Student: The target is an acyl carrier protein from a Gemmatimonadales bacterium, with this sequence: MGDESRISSRVRQLLAQVLDVPPDSIGPGFSADSTGGWTSLNHLMLVSQLESEFEVVFSNQEIGELTSFTAIIEALGRRLDAGT

The starting antibody Fv is: VH: EVQLQESGPSLVKPSQTLSLTCSVTGDSITSDDWSWIRKFPGNKLEYMGYIDFFGETYYHPSLKSRISITRDTSKNQHYLQLSSVTTEDTATYYCANGPGDYWGEGTLVTVSA VL: DIVLTQSPATLSVTPGDSVSLSCRASQSVKSFLHWYQQKSHESPRLLIKYASTLESGIPSRFSGSGSGTDFTLSINSVETEDFGMYFCQQVYELPKTFGGGTKLEIK

This is the structural model for those sequences.
Amino acid sequence: MGDESRISSRVRQLLAQVLDVPPDSIGPGFSADSTGGWTSLNHLMLVSQLESEFEVVFSNQEIGELTSFTAIIEALGRRLDAGT
Amino acid sequence: EVQLQESGPSLVKPSQTLSLTCSVTGDSITSDDWSWIRKFPGNKLEYMGYIDFFGETYYHPSLKSRISITRDTSKNQHYLQLSSVTTEDTATYYCANGPGDYWGEGTLVTVSA
Amino acid sequence: DIVLTQSPATLSVTPGDSVSLSCRASQSVKSFLHWYQQKSHESPRLLIKYASTLESGIPSRFSGSGSGTDFTLSINSVETEDFGMYFCQQVYELPKTFGGGTKLEIK
Repeated sequence: MGDESRISSRVRQLLAQVLDVPPDSIGPGFSADSTGGWTSLNHLMLVSQLESEFEVVFSNQEIGELTSFTAIIEALGRRLDAGT
Repeated sequence: EVQLQESGPSLVKPSQTLSLTCSVTGDSITSDDWSWIRKFPGNKLEYMGYIDFFGETYYHPSLKSRISITRDTSKNQHYLQLSSVTTEDTATYYCANGPGDYWGEGTLVTVSA
Repeated sequence: DIVLTQSPATLSVTPGDSVSLSCRASQSVKSFLHWYQQKSHESPRLLIKYASTLESGIPSRFSGSGSGTDFTLSINSVETEDFGMYFCQQVYELPKTFGGGTKLEIK
């Protein structure tokens, strides 16, 4: 099983860097709907950086669903628990 | 209205474990991150760490070998444990939410033989 | 850790004076800096978040400015309830750190 403190803090850092927002603004309700900087271009950049950071490949369906901090953590948790 | 209240012993002996509870009312603790901060004599503030809404923790590196932050979502409480205390751990301890807009009243903990 | 240096350590003023408090960071924190007030025997109270955003319920005589390494809290026409300690906090990277504080006291 993965180290959960490594997943949450690493995702928060990537979100903050890609979206140029303060890390402490990234809480449970943080989503594409709650911030104006989550553009289609930044979304694709975020997905690419998540795949690189966690060494995973998301499906096209997953990419469309990675639109909140919670959704990203849950998707990564599934991938890392499955041994990838 | 969100309210936070610290509770626990006000006097702890050196080498013991300091244990504090933060009770949260007015919102679920799964709706935010929760931090512990302490204020030393002389007005120095130190951010100790947090537990986030997923239950993942962060600890200040200087405390990492001695600190534990946990939660009980059914009681809507989170907890601080600080082991092997010395007189240098004497401080007022606060719990706060992640953004820092809600703080508890603080509790003074004195570490004395 | 990012060190925040607040100056002056103490400001003695008469009610009605306008003041500026300085916070300097050891490296850039962009605009990810908060200001807190703490009166005697009270908890810290968030005044300004992200360098310049006034927190809800805080009087408009408080304002914040700066970015990078140099930050200022301004109080236009100090009132008697404003005396106390003021702390800056960077929220750019972990561990979050506080400045050493400025005491605002009556002259």

Tutor: The structures and outcomes here are computed rather than measured, so every verdict on binding is a prediction.

Student: Numbering each chain sequentially, what does VH T57K + VL F32Y + VL Y50F do?

Tutor: It ranks lower than the starting design. In that design, VL Phe32 in CDR-L1 rests on the target's Val21, Pro22 and Pro23. VL Tyr50 in CDR-L2 lies against target Pro22 and Asp24 and hydrogen-bonds to the aspartate, while VH Thr57 has no consistent contact. Phenylalanine lacks tyrosine's hydroxyl, which may matter, but the variant cannot be placed reliably on the target and no single substitution can be blamed.

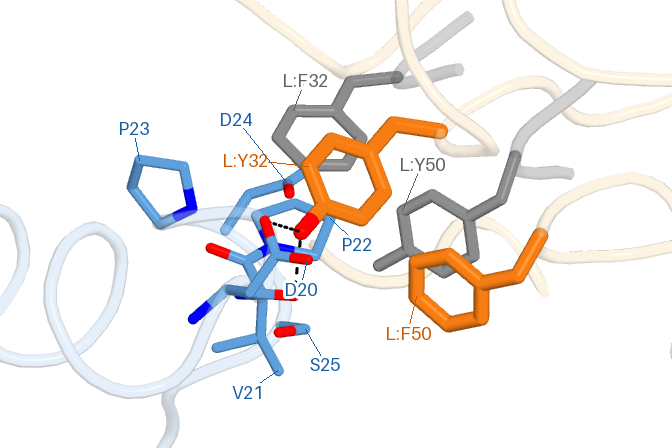
VL F32Y and VL Y50F beside target Asp20 through Ser25, with old side chains gray, new ones orange and target residues blue. Only one of the repeated predictions is pictured each time, with dashes for its possible hydrogen bonds; the discussion ignores those that don't recur across predictions.

Student: What about VH F53Y, in CDR-H2?

Tutor: This is predicted to impair binding. VH Phe53 sits against the target's Gly27, Pro28 and Phe69, a largely nonpolar patch. An added hydroxyl could be awkward to accommodate there, though the variant's position is too uncertain to show that.

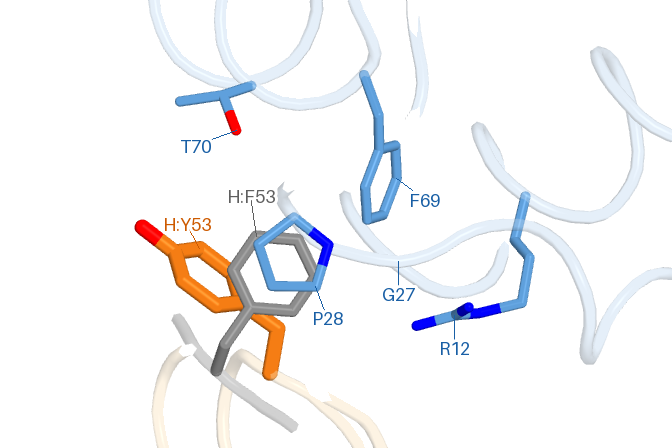
VH F53Y near target Gly27, Pro28 and Phe69.

Student: And VL F32L?

Tutor: Leucine ranks lower. It keeps the position hydrophobic but gives up the flat ring that covers target Val21, Pro22 and Pro23. Aromatic faces pack well on prolines, so I suspect a poorer fit, but no dependable arrangement emerges for this variant.

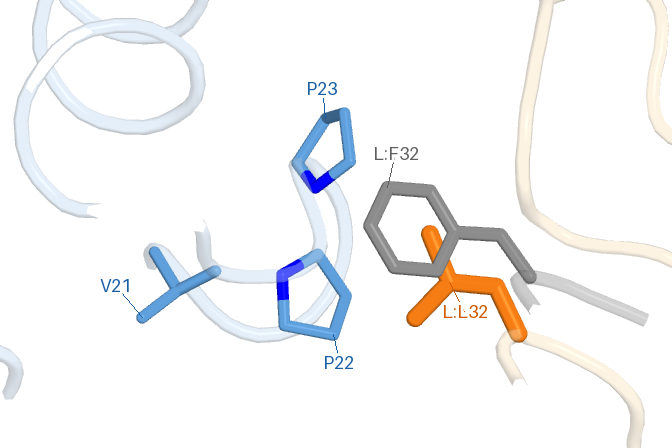
VL F32L with target Val21, Pro22 and Pro23.

Student: How does VH E56N fare?

Tutor: It is predicted to destabilize the complex. VH Glu56, in CDR-H2, touches target Ser5 and Ser8 and hydrogen-bonds to the backbone of Ser8, near the start of a helix. Exposed backbone NH groups at such sites suit a carboxylate. Asparagine is shorter and neutral, so it may serve less well, although its contacts cannot be established.

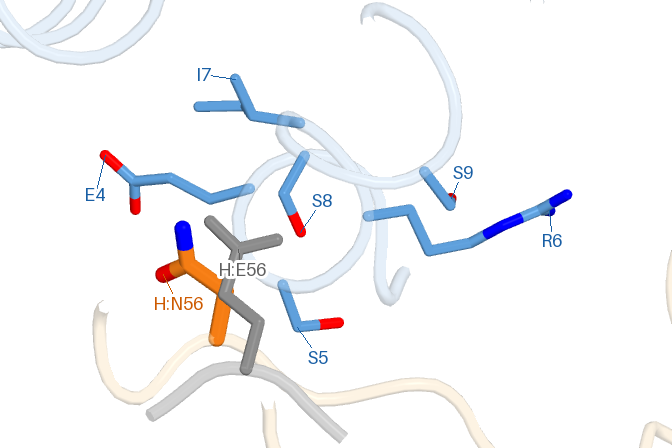
VH E56N alongside target Glu4 through Ser9.

Student: What happens with VH D32W, in CDR-H1?

Tutor: The variant ranks lower. VH Asp32 only grazes target Pro28. Tryptophan offers much more surface, but there is no trustworthy model of the new complex, and that faint original contact doesn't explain the result.

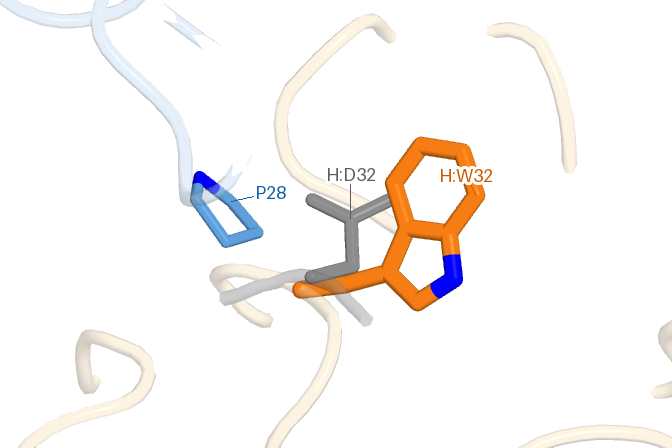
VH D32W near target Pro28.

Student: And VH F54V, in CDR-H2?

Tutor: It ranks far higher and becomes the working design. VH Phe54 lies against target Ser8, Phe69 and Ile73, whereas valine just brushes Ser8 and Ile73. Meanwhile, the neighboring VH Phe53 gains contact with Ile73. My inference is that adjacent rings crowd this patch, and shrinking one lets the other settle. A residue can make extensive contact and still be a poor fit.

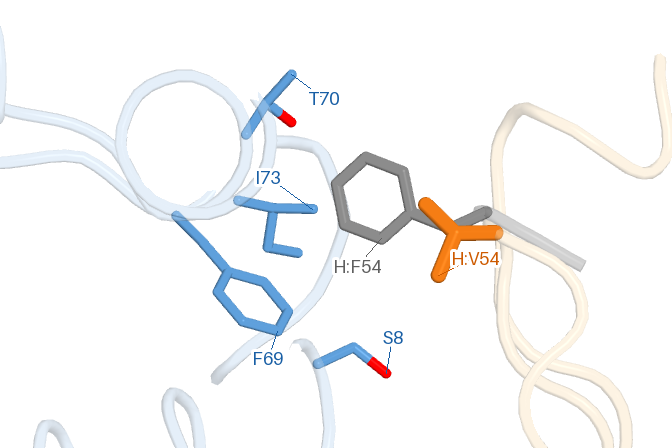
VH F54V with target Ser8, Phe69, Thr70 and Ile73.

Student: With Val54 in place, what does VL S31N + V91A + E93S do?

Tutor: That combination is predicted to impair binding severely. Of these positions, only VL Val91 in CDR-L3 consistently meets the target, packing against Asp24. Alanine could leave a gap there. However, the variant finds no well-defined placement, and the other substitutions could affect the shapes of their loops.

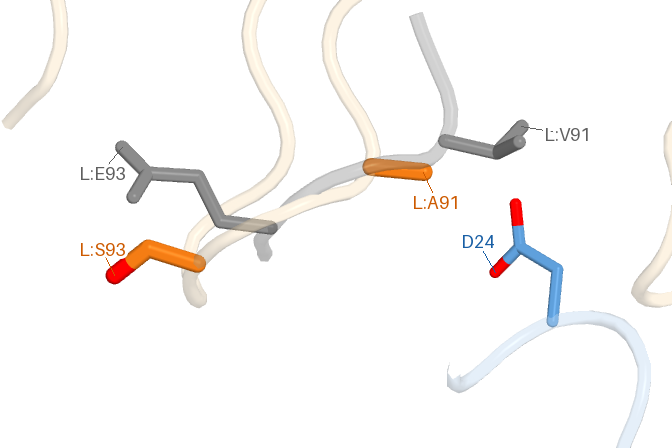
VL V91A and VL E93S near target Asp24.

Student: What about VH D33T + Y50H + F53I?

Tutor: It ranks far below the working design. VH Asp33 in CDR-H1 forms a salt bridge with target Arg12, and VH Tyr50 in CDR-H2 hydrogen-bonds to the same arginine. VH Phe53 covers target Pro28, Phe69 and Ile73. The variant removes the charge, shortens the hydrogen-bonding side chain and replaces the ring. Any of these could hurt, and the modelled complex is too uncertain to separate them.

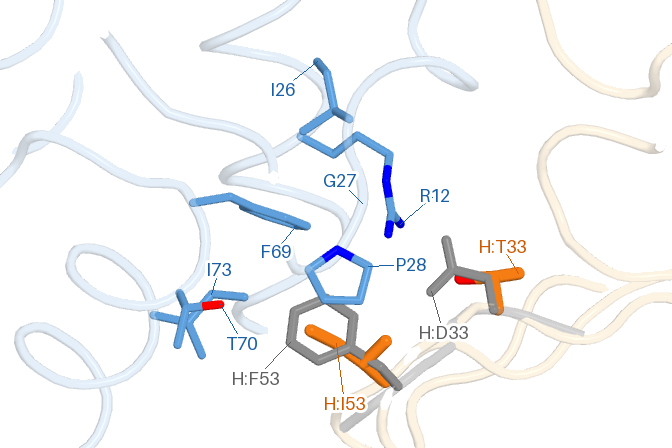
VH F53I and VH D33T, laid onto the earlier design's pose, with target Arg12, Pro28, Phe69 and Ile73.

Student: And VH F53L + VH D101P + VL P95T?

Tutor: These are predicted to destabilize the complex greatly, and the new contacts are unresolved. Leucine may cover target Pro28, Phe69 and Ile73 less well than VH Phe53 does. VH Asp101 and VL Pro95 have no lasting target contact, but adding or removing proline can reshape their CDR3 loops, so leucine need not be the cause.

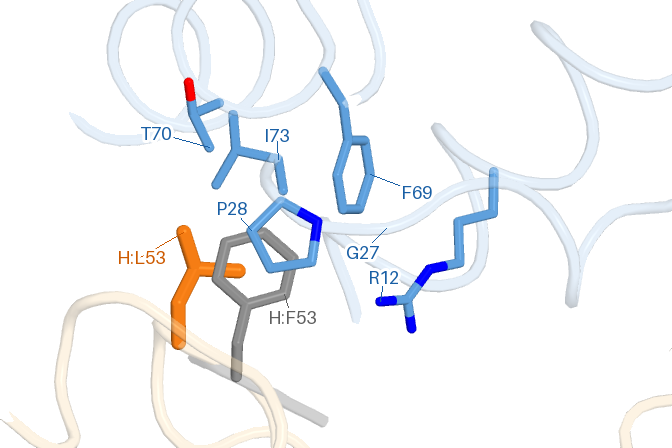
VH F53L with target Pro28, Phe69 and Ile73.

Student: How does VL F32W compare?

Tutor: Tryptophan is predicted to improve binding, and it joins Val54 in the working design. In the preceding design, VL Phe32 touches target Val21 and Pro22. The larger indole spans Asp20, Val21, Pro22 and Pro23, and that wider coverage plausibly accounts for the gain.

Other contacts shift too. The VH Thr57 backbone gains a hydrogen bond to target Arg6, and VL Tyr50 gains one to the backbone of target Ser25, while VH Tyr50 loses its bond to Arg12.

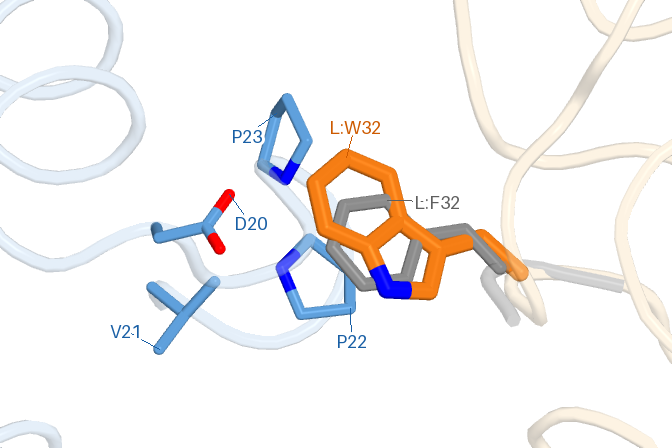
VL F32W beside target Asp20, Val21, Pro22 and Pro23.

Student: What does VH F53Y do in this background?

Tutor: It ranks lower here too. VH Tyr53 keeps target Pro28 and Phe69 but touches Thr70 in place of Ile73, and VL Lys96 picks up contact with target Asp24. The hydroxyl gains no hydrogen bond to the target. Both results with tyrosine suggest that this patch prefers a wholly nonpolar ring.

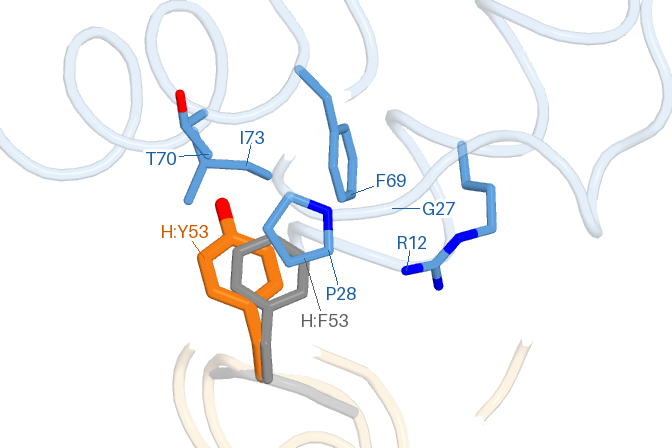
VH F53Y with target Pro28, Phe69, Thr70 and Ile73.

Student: And VL V91E?

Tutor: The prediction is that it strongly impairs binding. Valine simply packs against target Asp24. Glutamate touches Pro23 and Asp24 and hydrogen-bonds to the Asp24 backbone, but it also brings negative charges close together.

Across the interface, VH Asp52 loses its salt bridge with target Arg12, VH Glu56 loses its bond to the Ser9 backbone, and VH Phe53 trades Ile73 for Gly27 and Thr70. Repulsion at Asp24 may be shifting the whole binder.

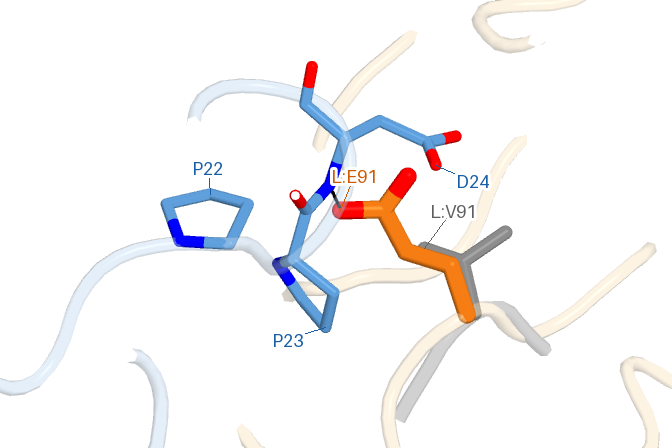
VL V91E with target Pro22, Pro23 and Asp24, the old binder laid onto the new pose.

Student: What about VL W32Y?

Tutor: Tyrosine ranks below tryptophan. It retains target Val21, Pro22 and Pro23 but no longer reaches Asp20, and VL Tyr50 loses its bond to the target's Ser25 backbone. Together with the leucine and phenylalanine results, this suggests that the size of the aromatic surface matters here.

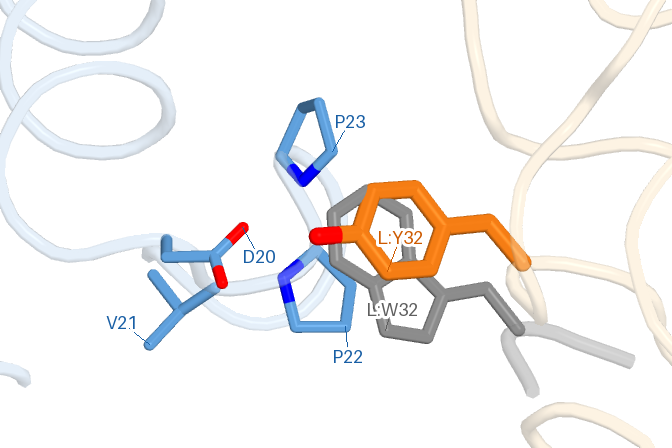
VL W32Y against target Asp20, Val21, Pro22 and Pro23.

Student: How about VH T57I + VH G98K + VL Y50R?

Tutor: The set is predicted to destabilize the complex substantially. VH Ile57 lacks the backbone bond that threonine makes to target Arg6. VL Arg50 keeps none of tyrosine's contacts with target Pro22, Asp24 and Ser25. In CDR-H3, where VH Gly98 only skims Asp24, lysine packs on that residue and bonds to its backbone, but also comes near the positive Arg12.

VH Asp33 loses its salt bridge to Arg12, and VH Asp52 and Glu56 lose bonds to target Ser8 and Ile7, respectively. New packing by VH Phe53 on Thr70 and VL Trp32 on Ser25 evidently doesn't compensate. Adding positive charges near Asp24 is not enough, though no substitution is isolated here.

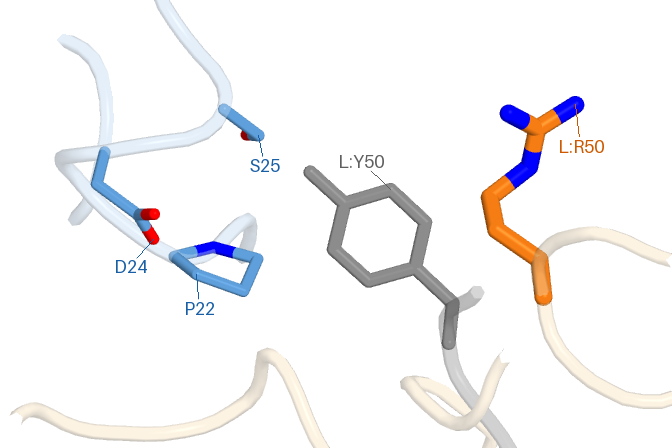
VL Y50R with target Pro22, Asp24 and Ser25.

Student: What is the outcome for VH F53L + E56G + T57S?

Tutor: It ranks much lower. In the working design, VH Glu56 lies along target Arg6, Ile7 and Ser8, hydrogen-bonding to the Ser8 side chain and the backbone of Ile7, Ser8 and Ser9. Glycine has no side chain to do that. The variant also replaces the VH Phe53 ring and alters VH Thr57, whose backbone bonds to Arg6. With no credible placement, their separate effects remain unknown.

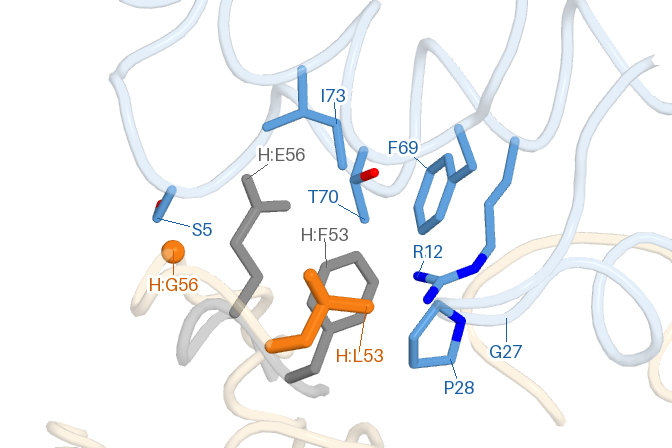
VH F53L and VH E56G with target Ser5, Pro28, Phe69 and Ile73.

Student: And VH D52S, in CDR-H2?

Tutor: This single substitution is predicted to impair binding sharply. VH Asp52 both hydrogen-bonds to target Ser8 and forms a salt bridge with Arg12. Serine does neither and makes only glancing contact with Ser8. The VH Thr57 bond to target Arg6 also disappears. The carboxylate seems to anchor this loop against the helix in a way that a short, neutral side chain cannot.

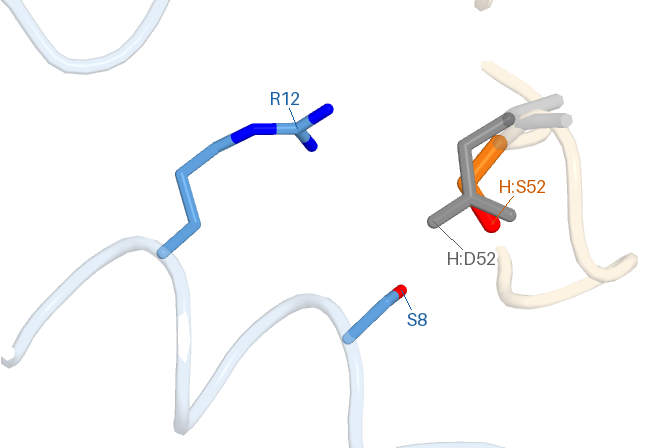
VH D52S with target Ser8 and Arg12.

Student: What does VH S31G + VH G98E + VL Y50T do?

Tutor: It ranks higher and becomes the working design. VH Gly31 in CDR-H1 grazes target Pro28, just as serine does. VL Thr50 keeps contact with target Pro22 but gives up tyrosine's packing on Asp24 and its bonds to Asp24 and Ser25. VH Glu98 puts a negative charge near Asp24, which would ordinarily be unfavorable.

Elsewhere, VH Pro99 now packs on target Asp24, and VL Trp32 extends to Ala16. A smaller residue at VL position 50 may allow this repacking, but the contacts don't fully explain the gain, and no substitution can take the credit alone.

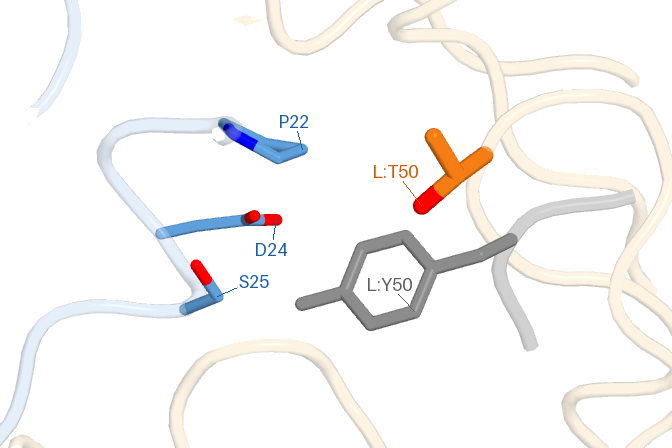
VL Y50T with target Pro22, Asp24 and Ser25.

Student: Which design is best overall?

Tutor: That one, which carries VH S31G + F54V + G98E and VL F32W + Y50T. It ranks far higher than the start, and its interface is predicted with confidence. Its sequence is: VH: EVQLQESGPSLVKPSQTLSLTCSVTGDSITGDDWSWIRKFPGNKLEYMGYIDFVGETYYHPSLKSRISITRDTSKNQHYLQLSSVTTEDTATYYCANEPGDYWGEGTLVTVSA VL: DIVLTQSPATLSVTPGDSVSLSCRASQSVKSWLHWYQQKSHESPRLLIKTASTLESGIPSRFSGSGSGTDFTLSINSVETEDFGMYFCQQVYELPKTFGGGTKLEIK

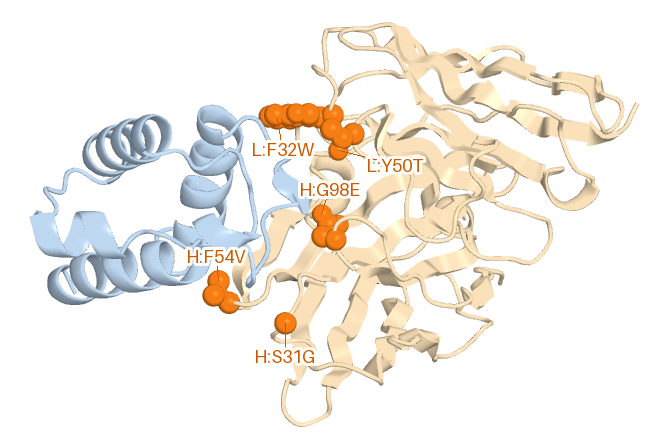
The whole final complex, with the target pale blue, the binder pale orange and side chains that differ from the start as orange spheres.

Student: So what does this target want from a binder?

Tutor: Along the target's Arg6 to Arg12, the predictions favor acidic side chains. VH Asp52 and Asp33 pair with Arg12, supported in the final model by VH Tyr50, while VH Glu56 bonds around Ile7 to Ser9. On the nonpolar patch of Pro28, Phe69 and Ile73, they favor phenylalanine at VH 53 with the smaller valine beside it at VH 54.

The target's Asp20 to Pro23 loop suits the broad ring of VL Trp32, with VL Lys30 pairing with Asp20. Target Asp24 is held by a hydrogen bond from VL His34, a salt bridge from VL Lys96, and packing from VL Val91 and VH Pro99.

The predictions argue against shortening and neutralizing VH Asp52 or Glu56, adding a hydroxyl at VH 53, putting tryptophan at VH 32, shrinking VL Trp32 or placing glutamate at VL 91. Negative charge near Asp24 appears to depend on position, since the best design tolerates VH Glu98, although that substitution is untested on its own.